# Sequence changes in a nanobody against a TIGR04076 family protein

Target, a TIGR04076 family protein: MAHYADTSVNSLEGDTFQLYDLRIEVVCPPGERIMCGAKEGDYFTLEGEMLYLPPGQGISIYSLGAVLPLLAAKQRMTSKNDWMSTDADVACPDPNCPSRLRIVRTGVRTFKHGDTTVVPLHPKGPAKE

Starting nanobody, numbered sequentially along its chain: EVQLVESGGGLVQPGGSLRLSCAASGFDLSFYLISWVRQAPGKGLEWIGRIDFEGDLKYNPSLKSLVTISRDNSKNTLYLQMNSLRAEDTATYYCARGLVTAGPGRISRKDVPYWGQGTTVTVSS

Predicted starting complex, target first:
């Protein structure tokens, strides 16, 4: 179980930050057939910075590769006007497959800086070369 | 520990109304997408609707006129108001965290990491 700060106080502490939790789901347009071996409704989640698969379900390594560059960005708080906030679908890497991976923000998780890294929040200035 | 506990089920007459509760613990439900789902005896799971962390609501179109989802953040509790109940609404009702949406015939218990134990509603004269 991921640990997080008491979110009932809206992250009142100054050393916290928030990430979106995500669900990534295989979807297929009505009447189309998935050609890449995935099944409609197959999914995985990001809860904090951990990826979870349902028991017994696989994920295509190629589909995972297609979405990985977007996952960290989708977890960050972006402007509502940013296309990262509006666009959810990633095409299957197989050009003959109409399936998509749909990335949905499913929640907001609060972290304390000191619980996630040993680097101080306010480090000393850079060293001279 | 993440927990969801449903309550408020029971026996109700046709045409009646009932409000179900889903009490969350171990997380702040106002920061998460929470769904209501039901399962009638001998039937599959049916998605009812959900509220997301921005307060946006979506409903199963076939149930939209019969149900209302609401949230009381001060009690960390989600509600399902059901009106004009019919025998076909007899089911066990669950809340679930992380189920975004699905057609009624596509939900499996594997589709969601967190489920409540359910509360049973029986509509009978």
């Amino acid at each position: 179980m991921a640990h997080y700060a008491d979110t009932s106080v809206n992250s009142l502490e100054g050393d916290t930050f928030q990430l979106y939790d995500l669900r990534i789901e295989v979807v297929c347009p009505p009447g189309e057939r998935i050609m890449c071996g995935a099944k409609e409704g197959d999914y995985f989640t990001l809860e904090g910075e951990m990826l979870y698969l349902p028991p017994g379900q696989g994920i295509s390594i190629y589909s995972l590769g297609a979405v990985l560059p977007l996952l960290a960005a989708k977890q960050r708080m972006t402007s509502k006007n940013d296309w990262m906030s509006t666009d959810a679908d990633v095409a299957c890497p197989d050009p003959n497959c109409p399936s998509r991976l749909r990335i949905v923000r499913t929640g907001v998780r609060t972290f304390k800086h000191g619980d996630t890294t040993v680097v101080p929040l306010h480090p000393k200035g850079p060293a001279k070369e | 520990e993440v927990q969801l506990v449903e309550s408020g089920g029971g026996l109700v007459q046709p045409g009646g109304s009932l409000r179900l509760s889903c009490a969350a613990s171990g997380f702040d439900l106002s920061f998460y997408l929470i769904s209501w789902v039901r399962q009638a005896p001998g039937k599959g799971l049916e998605w009812i609707g959900r509220i997301d962390f921005e307060g946006d609501l979506k409903y199963n179109p076939s149930l939209k006129s019969l149900v209302t989802i609401s949230r009381d953040n001060s009690k960390n509790t989600l509600y399902l108001q059901m009106n004009s109940l019919r025998a076909e609404d007899t089911a066990t009702y669950y809340c679930a965290r992380g189920l975004v949406t699905a057609g009624p015939g596509r939900i499996s218990r594997k589709d969601v990491p967190y489920w409540g134990q359910g509360t049973t509603v029986t509509v009978s004269s």

All structures and binding outcomes described here were computed, and none was tested experimentally.

## G26W/Y32H

Our model estimated that G26W/Y32H greatly diminished binding relative to the starting design. In CDR1, Y32 had rested against target G107, while G26 had made no stable contact. The mutant could not be placed reliably on the target, so the roles of the smaller ring and the bulky tryptophan remained unresolved. Both changes were discarded.

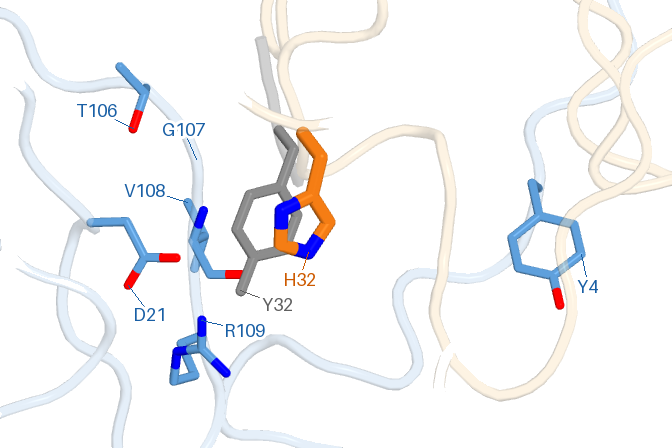
Y32H near target D21, G107 and R109, with the old side chain gray, the new one orange and target residues blue. The close-ups each come from a single predicted structure, whose polar contacts are dashed; the text counts only contacts that most of the models share.

## Y32S

Model output for Y32S showed severely impaired binding, and the starting design remained the running best. This single change was enough to leave no reliable bound pose. Target G107 has no side chain, so a broad aromatic ring can probably cover its exposed backbone in a way that serine cannot.

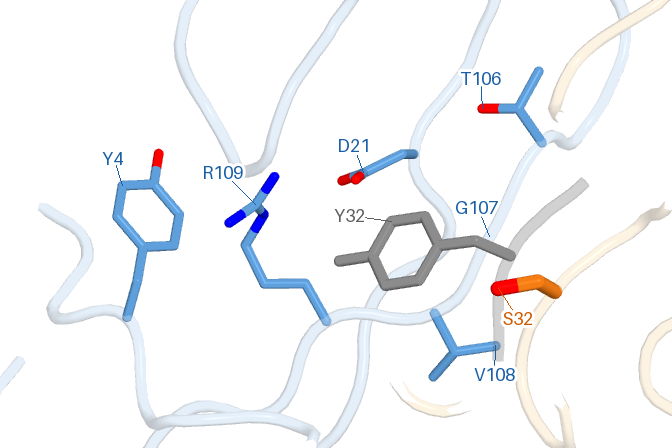
Y32S beside target D21 and T106 to R109.

## D28Q/R106D

Once D28Q/R106D was introduced, the predicted interaction persisted essentially unaltered. In CDR1, Q28 reached target Y4, where aspartate had had no stable partner. In CDR3, D106 lost the arginine's glancing contact with target E40. These contacts may have been minor or may have offset each other, and neither change was kept.

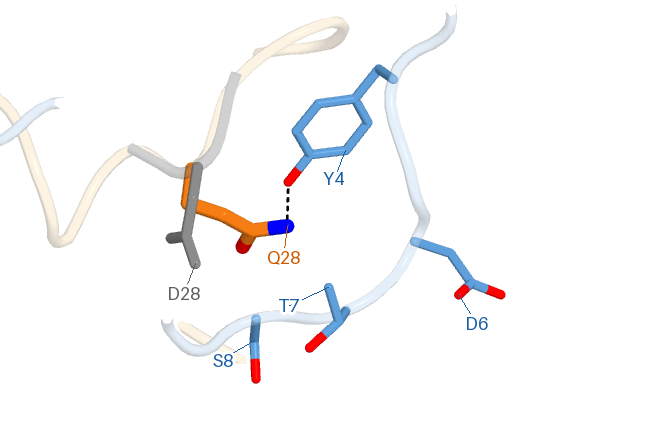
D28Q with target Y4, D6, T7 and S8.

## D28T/D111E

Our model estimated that D28T/D111E did not appreciably change binding, and the pair was dropped. Neither residue at binder position 28 engaged the target steadily. In CDR3, the longer E111 kept the negative charge, the backbone hydrogen bond to target R23 and the packing against target Y43. It lost the backbone bond to Y43, apparently at little cost.

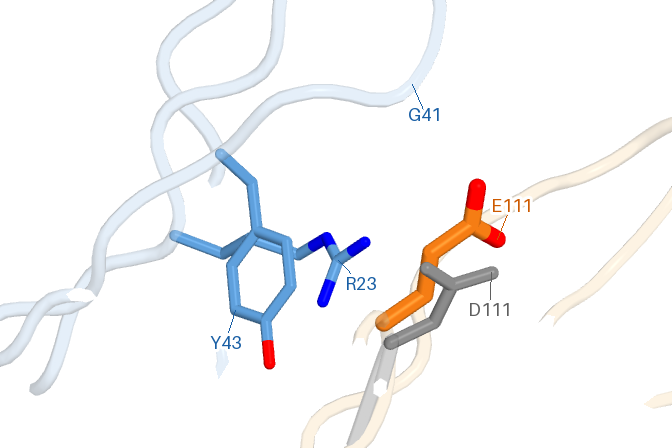
D111E with target R23, G41 and Y43.

## F31N/K110R

Model output for F31N/K110R showed improved binding, and this mutant became the running best. In CDR1, N31 preserved both the packing and the backbone-to-backbone hydrogen bond with target V108, so neither required an aromatic ring. In CDR3, R110 kept its backbone bond to target Y43 and added a hydrogen bond to the backbone of target P55. Arginine's longer reach and multiple donors could explain the gain, although neither change was tested alone.

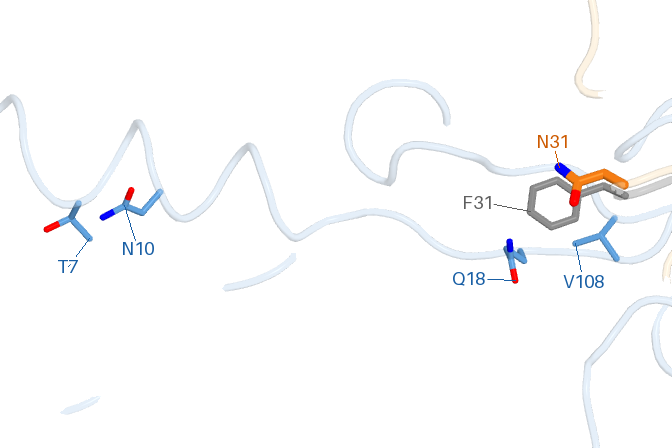
F31N among target T7, N10, Q18 and V108.

## Y32N/V100D

Once Y32N/V100D was introduced, the modelled interaction weakened sharply, and the mutant was rejected. Binder Y32 had covered target G107, and V100 in CDR3 had lain against target V104, but no dependable complex emerged without them. Losing the ring may have sufficed, as in Y32S, and a charge beside the nonpolar V104 may have added a penalty.

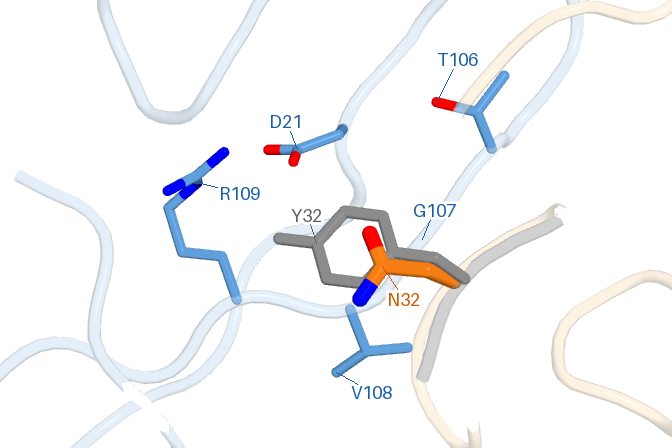
Y32N near target D21, G107 and R109.

## N31V

Our model estimated that N31V diminished binding, so asparagine was retained. Binder V31 still formed the backbone hydrogen bond with target V108 but no longer packed against it. Valine branches close to the backbone, and its shape probably suited this site less well despite its greater hydrophobicity.

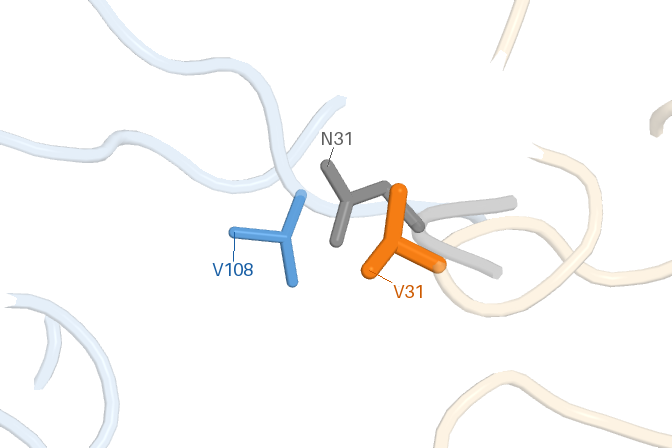
N31V beside target V108.

## V112I

Model output for V112I showed essentially unaltered binding, and the change was not kept. In CDR3, V112 had made a backbone hydrogen bond to target Y43, whereas the larger I112 only grazed it. Binder D111 also lost its bond to Y43, while binder G98 gained a backbone bond to target R23, perhaps in compensation.

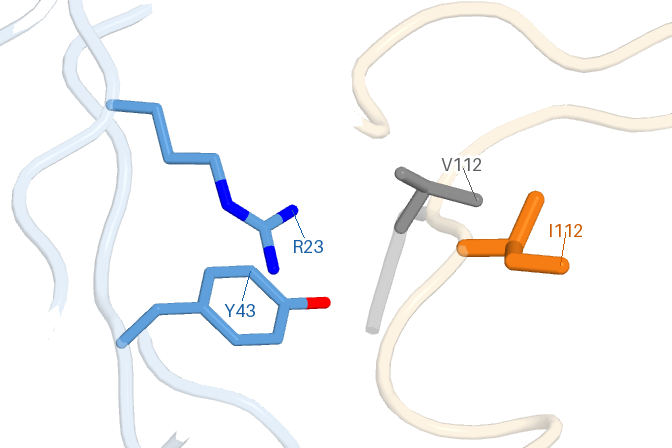
V112I with target R23 and Y43.

## G105T/D111S

Once G105T/D111S was introduced, the predicted interaction strengthened, and both CDR3 changes joined the running best. T105 supplied a side chain that settled against target G41, where glycine had made no lasting contact. S111 kept the backbone hydrogen bond to target R23 and lost that to target Y43. The new packing may have helped, but its contribution could not be separated from that of removing the aspartate.

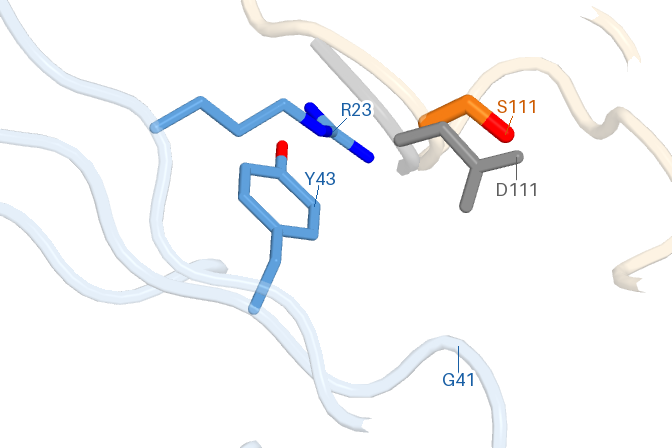
D111S near target R23, G41 and Y43.

## F53N/S111Y

Our model estimated that F53N/S111Y greatly diminished binding, and the pair was discarded. In CDR2, F53 had spread across target Y20 and the strand from R105 to V108, while binder S111 had bonded to target R23. The mutant had no trustworthy pose. Small, polar asparagine probably could not replace the ring's broad surface, though tyrosine's bulk at position 111 may also have interfered.

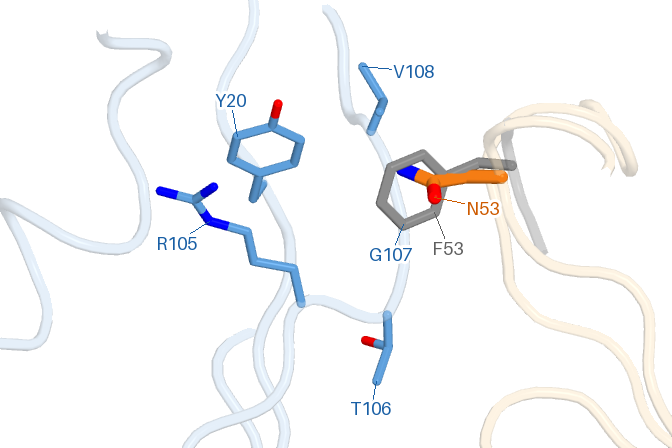
F53N laid onto the earlier design's pose, with target Y20 and R105 to V108.

## L33Q/F53S

Model output for L33Q/F53S showed severely impaired binding, leaving the running best in place. In CDR1, L33 had packed against target T106 and paired with its backbone, on the same strand that binder F53 covered. With both side chains polar, no convincing bound arrangement was found. Lost hydrophobic packing was a likely cause, although neither change was isolated.

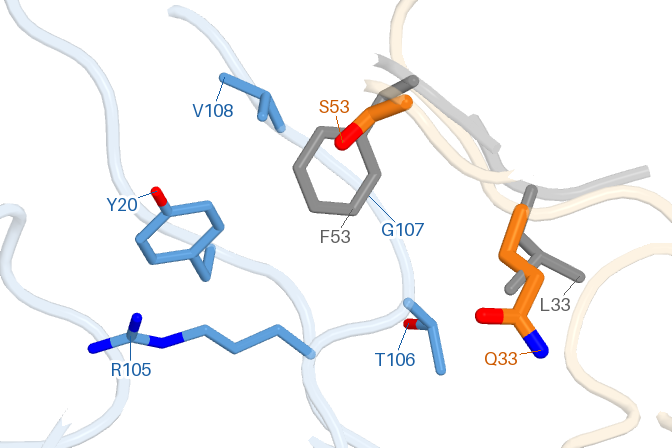
L33Q and F53S with target Y20 and R105 to V108.

## N31E

Once N31E was introduced, the computed interaction weakened, and asparagine again stayed. Like valine, glutamate preserved the backbone hydrogen bond with target V108 but lost the packing. The same loss with a nonpolar and a charged replacement suggested that side-chain fit mattered more here than polarity alone.

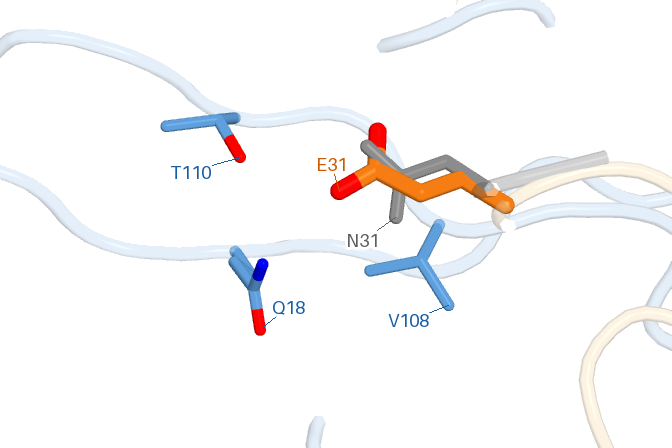
N31E near target Q18, V108 and T110.

## V112A

Our model estimated that V112A boosted binding, and the change was carried forward. By this stage V112 only brushed target R23 and Y43, as did A112. The gains lay elsewhere: the backbone of binder G98 bonded to target R23, and binder R110 recovered its bond to the backbone of target P55, which had lapsed in the running best. The smaller side chain may have let CDR3 settle more favorably.

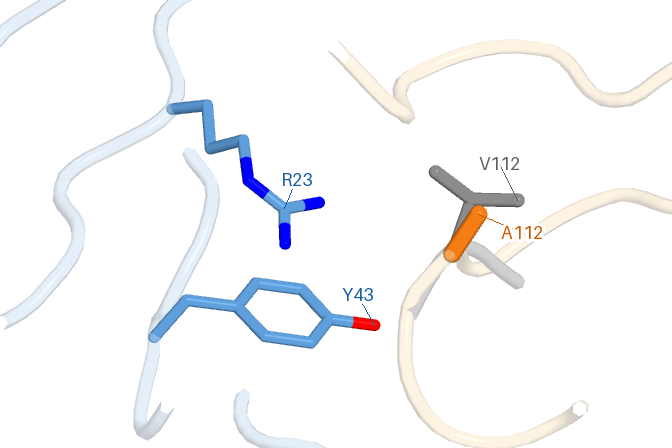
V112A beside target R23 and Y43.

## L33I/A112V

Model output for L33I/A112V showed impaired binding, and the mutant was set aside. Binder I33 retained leucine's backbone bond and packing with target T106. With valine restored, position 112 grazed only target Y43, and binder G98 lost its bond to target R23. Because it undid the preceding improvement, A112V was the likelier cause.

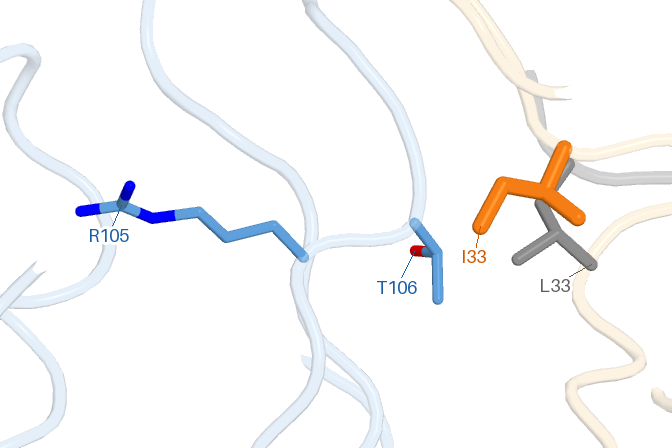
L33I with target R105 and T106.

## L33I/V100I

Once L33I/V100I was introduced, the predicted interaction remained about as strong, and neither change was adopted. Binder I33 again held target T106, while I100 extended its packing from target V104 to R23 and T106. Similar hydrophobic residues thus seemed tolerated, but the contacts did not explain why the wider packing brought no gain.

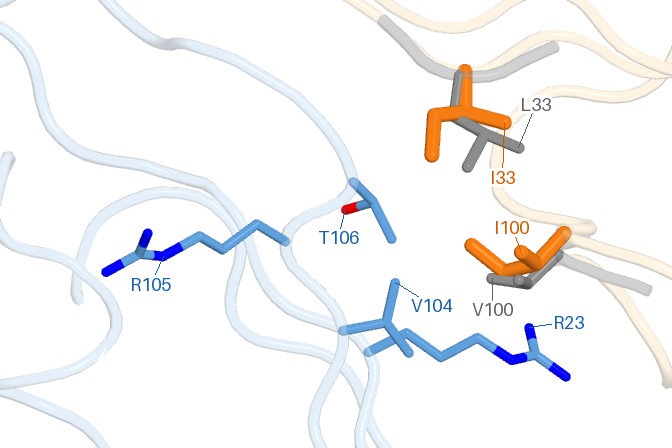
L33I and V100I with target R23 and V104 to T106.

## L33T/A112V

Our model estimated that L33T/A112V diminished binding, and the pair was rejected. The smaller, more polar T33 kept its backbone bond to target T106 but lost the packing. Binder V112 gained a backbone bond to target Y43, yet binder G98 and R110 lost their bonds to target R23 and P55, respectively, and binder P113 no longer lay against Y43. Both changes may have contributed.

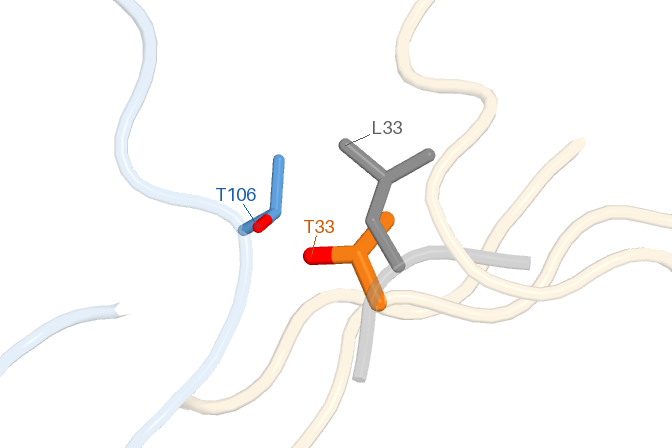
L33T beside target T106.

## L33S/S111V

Model output for L33S/S111V showed impaired binding, so the running best stood. Binder S33 and V111 maintained their backbone bonds to target T106 and R23, respectively, but serine lacked leucine's packing. Binder N31 also stopped packing against target V108, and binder R110 lost its bond to target P55. A new hydrogen bond from binder R106 to the backbone of target E40 apparently did not compensate.

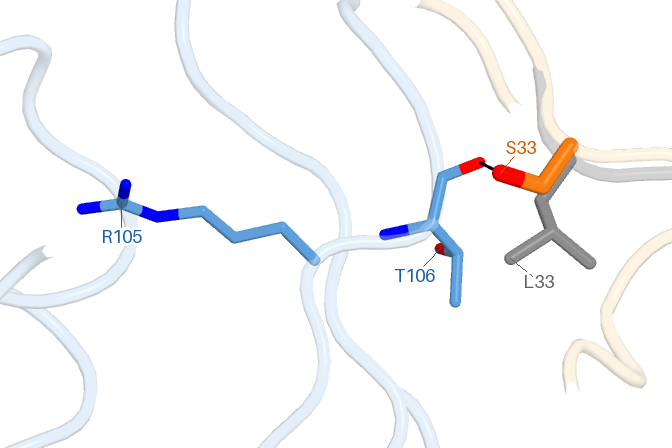
L33S with target R105 and T106.

## F31N/G105T/K110R/D111S/V112A

The best design overall was the mutant obtained with V112A, which carried F31N/G105T/K110R/D111S/V112A. Its interface was modelled with confidence, and its predicted binding was far better than that of the starting nanobody.

Final sequence: EVQLVESGGGLVQPGGSLRLSCAASGFDLSNYLISWVRQAPGKGLEWIGRIDFEGDLKYNPSLKSLVTISRDNSKNTLYLQMNSLRAEDTATYYCARGLVTAGPTRISRRSAPYWGQGTTVTVSS

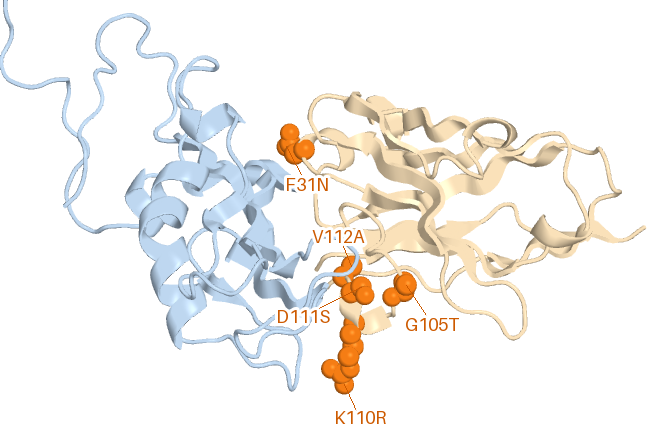
The final complex, with the target pale blue, the binder pale orange and side chains that differ from the start as orange spheres.

The predictions favored a binder that both paired with and covered the target strand from R105 to V108. Binder positions 31 and 33 supplied the backbone hydrogen bonds, but side-chain packing appeared necessary too. Asparagine outperformed valine and glutamate at 31, and leucine, or possibly isoleucine, suited 33. Aromatic rings were favored at binder Y32, which finally lay against target G107 and D21 and hydrogen-bonded to the latter, and at F53, which spanned the strand and target Y20.

In CDR3, the predictions favored a hydrophobic residue at 100 against target V104 and a small alanine at 112, the only improvement traced to a single change. Arginine at 110, reaching target P55, threonine at 105 and serine at 111 each arrived as part of a favorable pair. Binder G98, P104, P113 and Y114 engaged target R23, E40, Y43 and E47, respectively, but were never varied. The predictions argued against serine at 32 and valine at 112 and, on the evidence of paired changes, against polar replacements at 32, 33 and 53 or an acidic residue at 100.